# Nanobody variants against a Phaeodactylibacter nucleotidyltransferase domain-containing protein

Target sequence: MVTQQTAIKTAKEFVTAIRAKGFNLNKAIVFGSFVRDEQRQWSDIDLALVADEFIGVGYFDSRFFIDIKISDKKYTPIETHTFPTEYFETGDPFIEEIKKTGIEL

Starting nanobody (VHH): QVQLVETGGGLVQAGGSLRLSCAASGNISRLYAMGWFRQAPGKQRELVAAITNGRRTLYADSVKGRFTISRDNTKGSVYLQMNSLKPEDTAVYYCAAVEKGPYGREIFYWGRGTQVTVSS

This is the structural model for those sequences.
């Protein structure tokens, strides 16, 4: 069973590894399914990643961190959501939900 | 639904240039990004370049400085200007388009591809 504390610890390790490569993440926020009762068993760990270098398409932006994500099976549950910094600051309904419900790392 | 059709591929000598075009049809007003992928025989498909409706761009390291992506949002078209072509650029080039759905969902559309062959 994945707890909120375990999900945050795993996400912190992942973000630390990304930053250790020299990639400038402006924000990292854990949000989503681990706060919903029906999602307690091995649900995805939703992780918002905010950086100036992102274009805002997760499939494309993953090139900056996919090597880390696949380096250890503990990162498999992490589902990344990438945002350019300026878009994250201006917001949309999804971003506002992340800001309201998420835990910044 | 969105359909994508690539044109502009062909055979070119090393050092030459080609311009790829991709025309999108259907409900194109919702497209967030468009881009180009390529796949050589026996290799995995790789991102070449992408551009958003806000004109942010991303290039593969192997093509930076040689390729330029551009987009006409009103026509739903994306273009790839390929200069200083090398034999290793030989591949099928696929157009892609991305629509963003609610809660971060990304919906991809793919073209059928156009062959680019760069001879020595």
């Amino acid at each position: 069973m994945v707890t909120q504390q375990t999900a945050i610890k795993t996400a912190k390790e992942f973000v630390t590894a990304i930053r250790a490569k020299g990639f400038n993440l402006n924000k990292a926020i854990v949000f989503g399914s681990f706060v919903r009762d029906e999602q307690r068993q091995w649900s995805d760990i939703d992780l918002a990643l905010v950086a100036d270098e992102f274009i805002g398409v997760g499939y494309f932006d993953s090139r900056f961190f996919i090597d880390i994500k696949i380096s250890d099976k503990k990162y498999t549950p992490i589902e990344t959501h990438t945002f350019p910094t300026e878009y994250f600051e201006t917001g949309d309904p999804f971003i506002e939900e992340i800001k309201k419900t998420g835990i910044e790392l | 639904q969105v359909q994508l059709v690539e044109t502009g591929g062909g055979l070119v000598q090393a050092g030459g240039s080609l311009r790829l075009s991709c025309a999108a049809s259907g409900n194109i007003s919702r497209l967030y990004a468009m881009g180009w992928f390529r796949q050589a025989p026996g290799k995995q498909r790789e991102l070449v370049a992408a551009i958003t409706n806000g004109r942010r761009t991303l290039y593969a390291d192997s093509v930076k400085g040689r390729f330029t992506i551009s987009r006409d949002n009103t026509k739903g078209s994306v273009y790839l200007q390929m200069n200083s072509l090398k034999p290793e650029d030989t591949a099928v080039y696929y157009c892609a388009a991305v629509e963003k759905g609610p809660y971060g969902r990304e919906i991809f559309y793919w073209g059928r591809g156009t062959q680019v062959t760069v001879s020595s």

The target is a nucleotidyltransferase domain-containing protein from Phaeodactylibacter sp. The starting nanobody sits on a target loop containing Ile55, Gly56 and Val57, and on the following helix, which carries Tyr59 and Phe60. All three CDRs and several framework residues take part. Every structure and outcome here is a computed prediction, not a measurement.

Numbering is sequential along each chain and follows no antibody scheme. Residues belong to the nanobody unless marked as the target's. Each variant is built on and compared with the working design, the best sequence up to that point.

Variant 1. With Ala50 to Thr in CDR2, plus Val98 to Ile and Tyr103 to Arg in CDR3, predicted affinity goes up. Thr50 still packs against target Phe60, and Ile98 against target Val57 and Phe60. Where Tyr103 only grazes target Phe94, Arg103 lies against it and forms salt bridges with target Asp46 and Glu97. Phe108 loses its contact with target Phe60. Charge pairing and fuller packing may both help, but their shares are unknown. This becomes the working design.

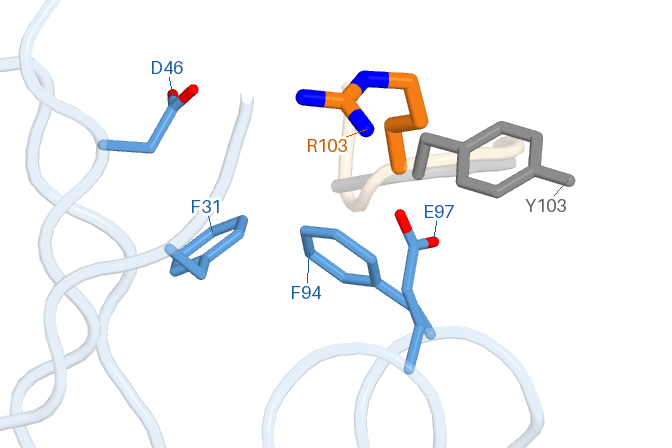
Tyr103 to Arg beside target Asp46, Phe94 and Glu97, with the old side chain gray, the new one orange and target residues blue. In every panel, a dashed line is a polar contact in that particular model; the description keeps to bonds found in a majority of the models.

Variant 2. Thr57 to Tyr in CDR2 and Phe108 to Tyr in CDR3 seem, in the model, to disfavor complex formation. Position 57 only brushes target Ile55 either way. Tyr108 makes glancing contact where Phe108 rests on target Tyr59, and that target residue also loses its packing with Phe37 and its backbone hydrogen bond with Glu106. The added hydroxyl may unsettle this cluster. Neither substitution is kept.

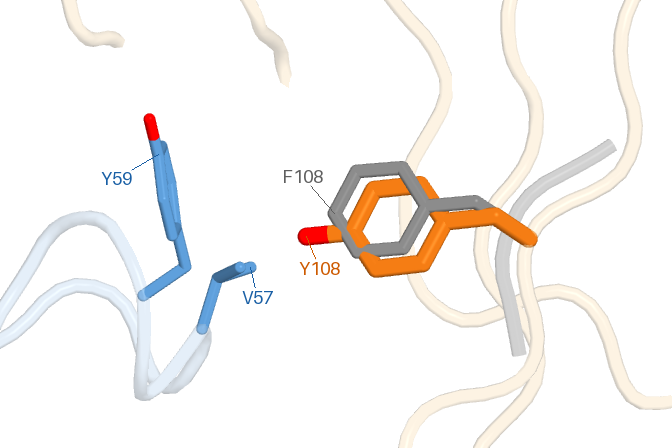
Phe108 to Tyr with target Val57 and Tyr59.

Variant 3. Combining Tyr32 to Phe in CDR1 with Lys100 to Arg and Phe108 to Ala in CDR3 gives a much weaker predicted binder. Tyr32 hydrogen-bonds to the backbone of target Ile55 and packs against target Gly56, Val57 and Tyr87. Phe32, lacking the hydroxyl, keeps only the Val57 contact. Arg100 preserves the bond to the target's Gly56 backbone, and Ala108 still reaches target Tyr59. Elsewhere, Phe37 leaves that tyrosine and Arg56 loses a salt bridge with target Glu86. The working design stands.

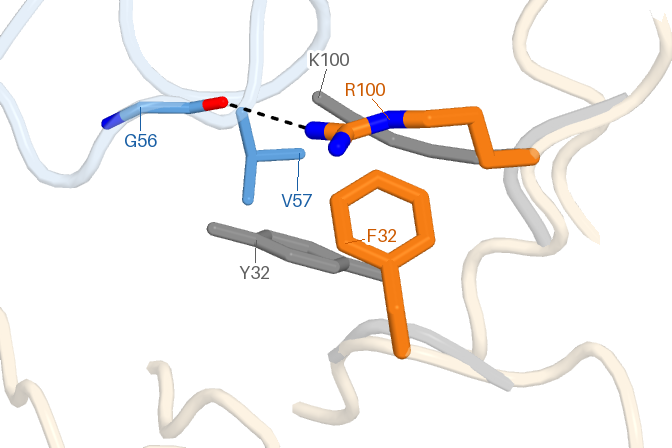
Tyr32 to Phe and Lys100 to Arg near target Gly56 and Val57, with the old binder laid onto the new pose.

Variant 4. Tyr32 to Val with Thr50 to Met is likely to be very detrimental to predicted binding. Val32 has no stable contact with the target, while Met50 stays on target Phe60. A new contact between Glu106 and target Gly58 does not compensate. Valine is probably too short to replace the tyrosine ring and hydroxyl, although the bulkier methionine could contribute. Both are discarded.

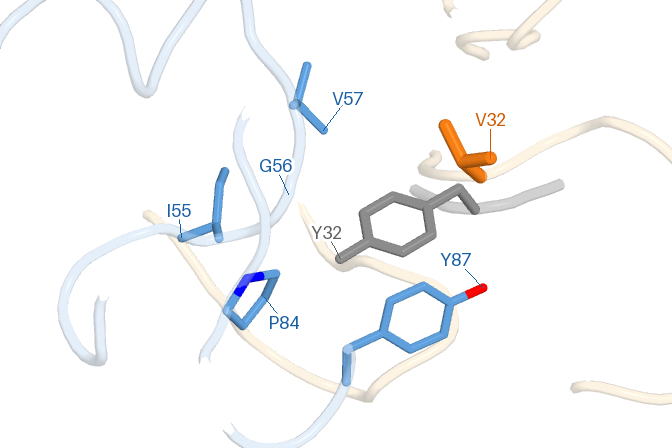
Tyr32 to Val with target Ile55, Gly56, Val57, Pro84 and Tyr87.

Variant 5. For Leu58 to Ile in CDR2 with Ile98 to Val and Glu106 to Tyr in CDR3, the model suggests far lower affinity. The nanobody cannot be placed reliably, so its new contacts are unknown. In the working design, Leu58 packs against target Ile55, Phe60 and Arg63, and Glu106 hydrogen-bonds to the backbone of target Gly58 and Tyr59. A carboxylate suits the exposed backbone amides at the start of a helix, and tyrosine is unlikely to reproduce that fit. Nothing is carried forward.

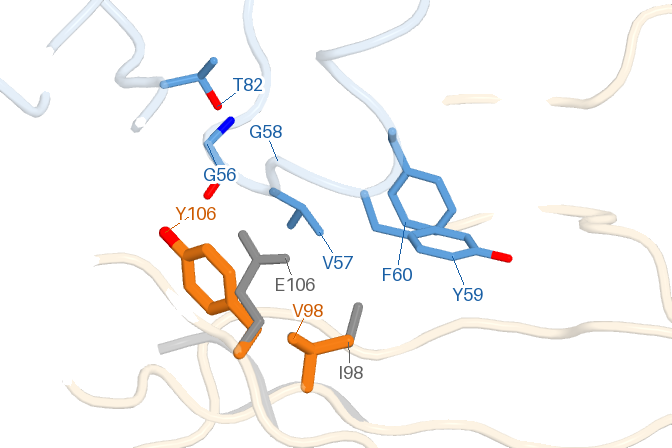
Glu106 to Tyr and Ile98 to Val near target Val57, Gly58, Tyr59 and Phe60, with the variant laid onto the earlier design's pose.

Variant 6. Thr52 to Val in CDR2 and Glu106 to His are together predicted to be strongly detrimental. No dependable binding geometry emerges. Valine is about the size of Thr52, which rests on target Ile55, whereas histidine removes the carboxylate facing the target's backbone. That makes position 106 the likelier cause, though it is not isolated. The pair is dropped.

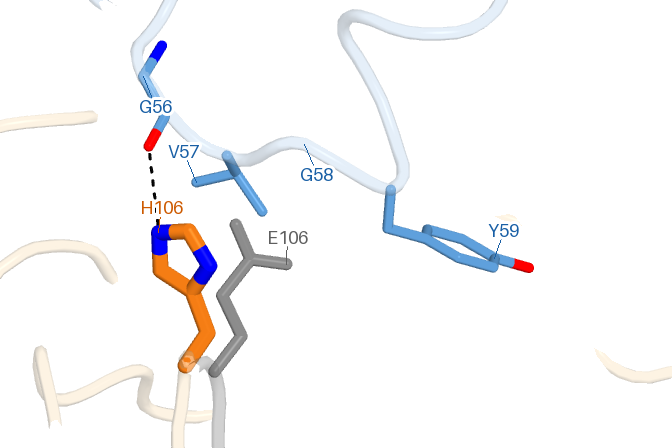
Glu106 to His with target Gly56, Val57, Gly58 and Tyr59.

Variant 7. With Arg30 to Lys in CDR1, plus Arg103 to Tyr and Arg105 to Gly in CDR3, predicted affinity goes down. Positions 30 and 105 have no lasting target contact before or after. Tyr103 gives up the salt bridges and the packing on target Phe94, and only skims target His81. Glu106 also loses its bond to the target's Tyr59 backbone. The working design is retained.

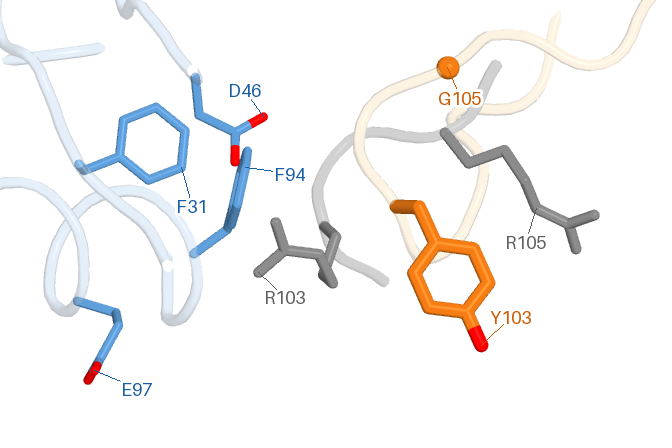
Arg103 to Tyr and Arg105 to Gly with target Phe31, Asp46, Phe94 and Glu97.

Variant 8. Arg103 to Tyr and Arg105 to Gly, this time with Arg30 intact, seem to disfavor the modelled complex. Tyr103 lightly touches target His81 and Phe94 and forms no salt bridge, while Gly105 stays clear of the target. The CDR3 pair is thus enough for a loss, perhaps through missing charge pairs, a loop loosened by glycine, or both. It is not kept.

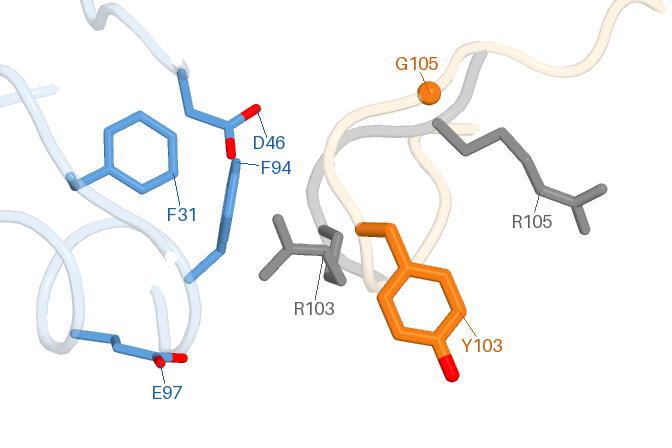
Arg103 to Tyr and Arg105 to Gly near target Phe31, Asp46, Phe94 and Glu97.

Variant 9. Thr52 to Tyr, Lys100 to Ser and Arg103 to Val make a far weaker predicted binder. The model finds no convincing way to dock it. A large ring could crowd target Ile55, serine may not reach the target's Gly56 backbone as lysine does, and valine cannot pair with target Asp46 or Glu97. These possibilities cannot be separated, and all three substitutions are set aside.

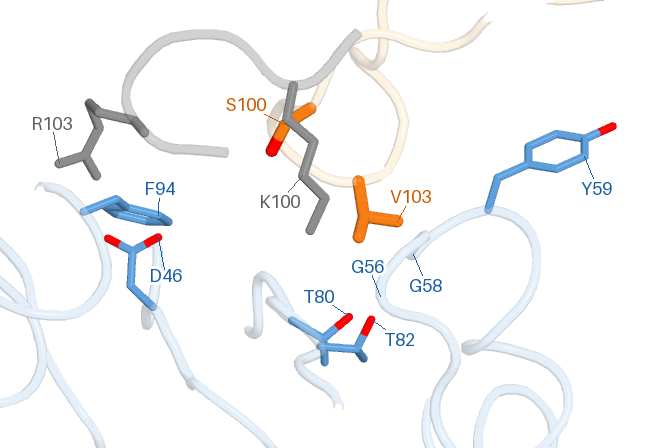
Arg103 to Val and Lys100 to Ser near target Asp46, Gly56 and Phe94, with the variant laid onto the earlier design's pose.

Variant 10. Lys100 to His with Phe108 to Thr is expected to be highly detrimental to binding. The placement of the nanobody becomes uncertain. The substitutions remove the lysine that bonds to target Gly56 and the ring that lies against target Tyr59. A small polar threonine is plausibly a poor partner for that aromatic surface. The working design stays.

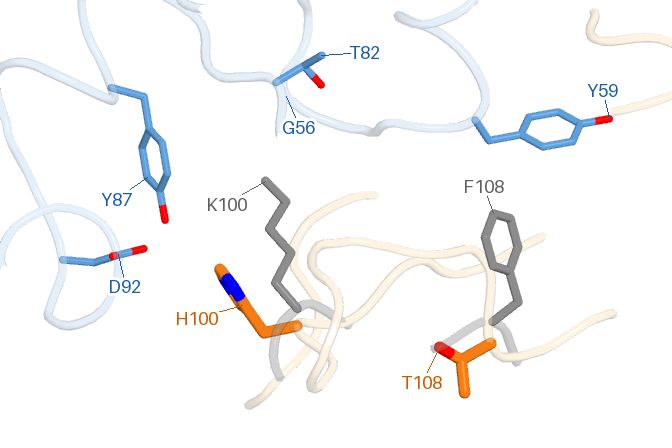
Lys100 to His and Phe108 to Thr with target Gly56, Tyr59, Thr82, Tyr87 and Asp92.

Variant 11. With Arg56 to Val in CDR2 and Glu106 to Leu, the model suggests affinity is much lower than before. There is no trustworthy complex to inspect. Arg56 normally hydrogen-bonds to the backbone of target Asp52 and Phe54, packs against target Ile55 and Pro84, and pairs with target Glu86. Neither aliphatic replacement can supply the side-chain hydrogen bonds of the residue it displaces, which probably explains the drop. Neither is adopted.

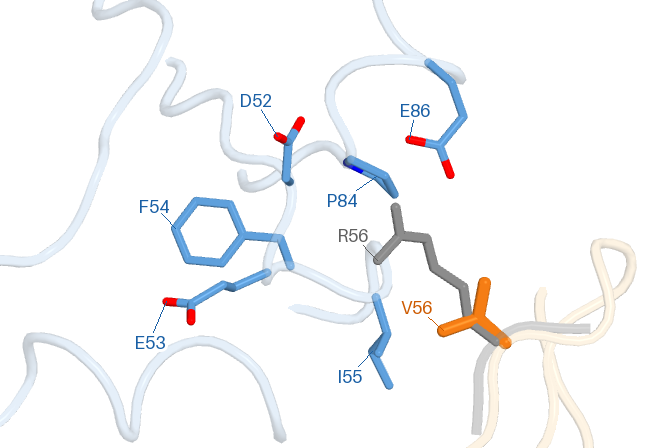
Arg56 to Val near target Asp52, Phe54, Ile55, Pro84 and Glu86, with the variant laid onto the earlier design's pose.

Variant 12. Thr50 to Val and Arg103 to Tyr are predicted to be roughly neutral for binding. Val50 packs against target Phe60 as threonine does. Tyr103 loses the salt bridges but here rests fully on target Phe94. Either the salt bridges matter little or valine offsets their loss, so Gly105 may share responsibility for variants 7 and 8. The working design is unchanged.

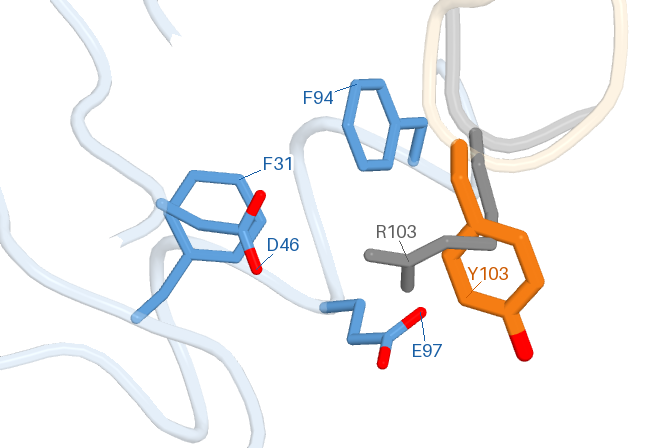
Arg103 to Tyr with target Phe31, Asp46, Phe94 and Glu97.

Variant 13. For Ile98 to Val with Gly104 to Ile, both in CDR3, predicted affinity falls. Gly104 hardly meets target Phe94, whereas Ile104 packs against it and target His81. However, the shorter Val98 keeps target Val57 but no longer reaches target Phe60, and Tyr32 loses target Tyr87. The added packing apparently fails to repay these losses, and the variant is dropped.

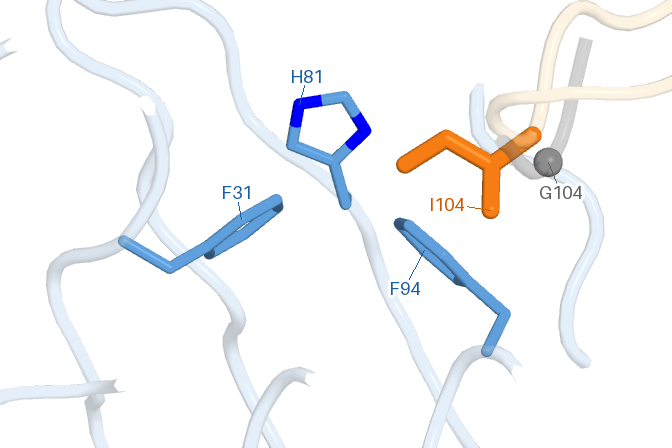
Gly104 to Ile with target Phe31, His81 and Phe94.

Variant 14. Tyr32 to Phe and Glu106 to Asn seem to strongly disfavor complex formation in the model. Both new side chains keep their packing, but the hydrogen bonds to the backbone of target Ile55, Gly58 and Tyr59 disappear. Arg56 also loses its bonds to target Phe54 and Glu86, and Phe37 leaves target Tyr59. This suggests that shape alone is insufficient and that the polar groups hold the nanobody in register. Neither is retained.

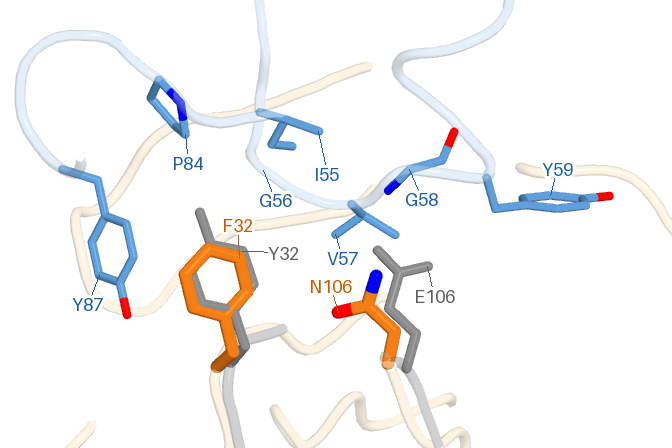
Tyr32 to Phe and Glu106 to Asn with target Ile55, Gly56, Val57, Gly58, Tyr59, Pro84 and Tyr87.

Variant 15. Arg105 to Glu and Ile107 to Thr, on either side of Glu106 in CDR3, give a stronger predicted binder. Neither position holds a steady target contact before or after, so contacts do not explain the gain. An effect on loop conformation or overall charge is possible. Both substitutions enter the working design.

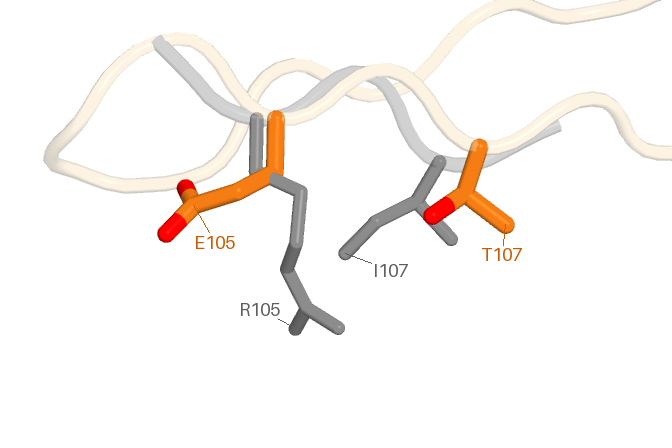
Arg105 to Glu and Ile107 to Thr, with no target residue close enough to be drawn.

Variant 16. Lys100 to Ile with Gly104 to Asn is likely beneficial, according to the prediction. Ile100 gives up the hydrogen bond to target Gly56 and only grazes it. Asn104 hydrogen-bonds to target His81 and packs against target His81, Phe83 and Phe94, where glycine offers almost nothing. Tyr32 loses target Tyr87, and Arg103 comes close to the like-charged target Arg36. An amide that both fills space and bonds to histidine plausibly outweighs these costs, though it is not tested alone. This becomes the working design.

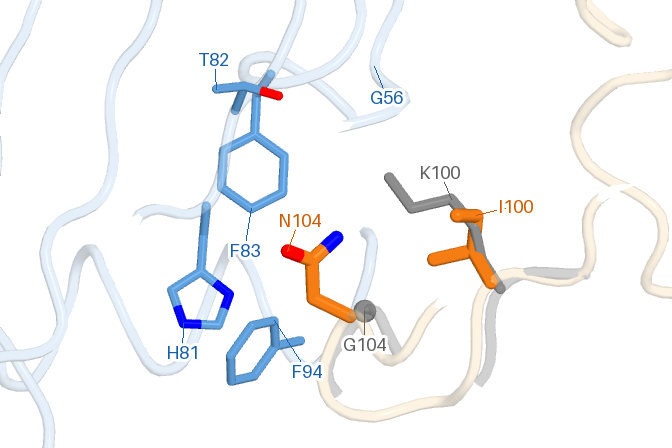
Gly104 to Asn and Lys100 to Ile with target Gly56, His81, Thr82, Phe83 and Phe94.

Variant 17. For Arg56 to Tyr, Leu58 to Trp and Ile100 to Ala, the model suggests sharply lower affinity. It settles on no reliable arrangement of the two proteins. Ile100 has little contact to lose, which points toward CDR2. Tyrosine cannot form the salt bridge with target Glu86, and tryptophan may overfill the space among target Ile55, Phe60 and Arg63. None is carried forward.

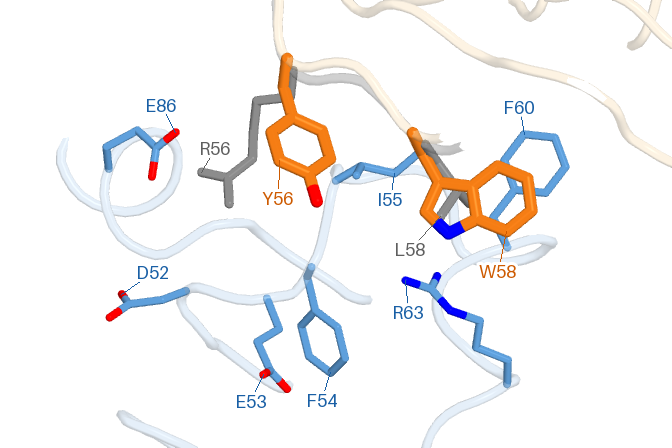
Arg56 to Tyr and Leu58 to Trp near target Asp52, Ile55, Phe60, Arg63 and Glu86, with the variant laid onto the earlier design's pose.

Variant 18. Leu58 to Ile, Arg103 to Tyr and Glu106 to Tyr are predicted to be severely detrimental. The docking is too uncertain to assign contacts. Tyr103 is tolerated in variant 12, so suspicion falls on the substitutions shared with variant 5: altered branching against target Phe60 and loss of the carboxylate at target Gly58 and Tyr59. The working design stands.

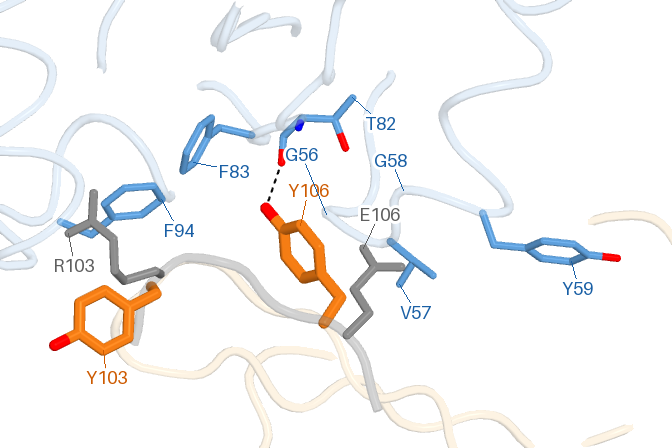
Glu106 to Tyr and Arg103 to Tyr with target Gly56, Val57, Gly58, Tyr59, Thr82, Phe83 and Phe94.

The best design overall is variant 16, which has a confidently modelled interface and is predicted to bind far better than the starting nanobody. It carries Ala50 to Thr, Val98 to Ile, Lys100 to Ile, Tyr103 to Arg, Gly104 to Asn, Arg105 to Glu and Ile107 to Thr.

Final sequence: QVQLVETGGGLVQAGGSLRLSCAASGNISRLYAMGWFRQAPGKQRELVATITNGRRTLYADSVKGRFTISRDNTKGSVYLQMNSLKPEDTAVYYCAAIEIGPRNEETFYWGRGTQVTVSS

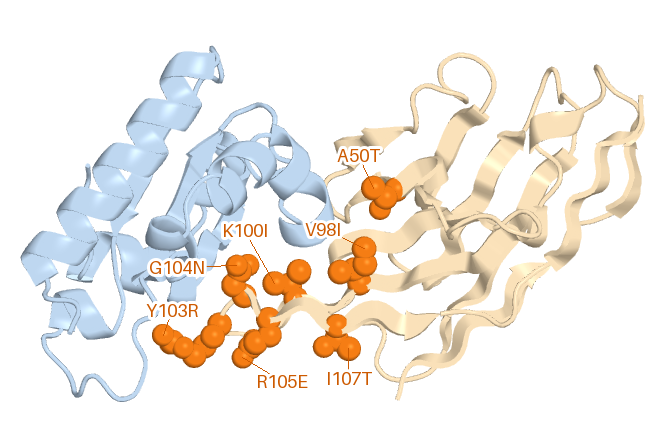
The whole final complex, with the target pale blue, the nanobody pale orange and side chains that differ from the start as orange spheres.

Against this target, the predictions favor a hydrophobic center held by side chains that hydrogen-bond to the target's backbone. Those anchors are Tyr32 at target Ile55, Arg56 at target Asp52 and Phe54, and Glu106 at target Gly58 and Tyr59. Every variant replacing one fares far worse, though always alongside other substitutions. In the center, target Ile55, Val57, Tyr59 and Phe60 are covered by framework Phe37 and Leu47, by Leu58, Ile98 and Phe108, and by small side chains at 50 and 52.

At the edge, the predictions favor Asn104 against target His81, Phe83 and Phe94, and a residue at 103 that packs on target Phe94, with arginine also pairing with target Glu97. Glu105 and Thr107 are favored together without touching the target, and the hydrogen bond from position 100 appears dispensable. The changes to avoid are removing the anchors' polar groups, putting large side chains into CDR2 and replacing Phe108.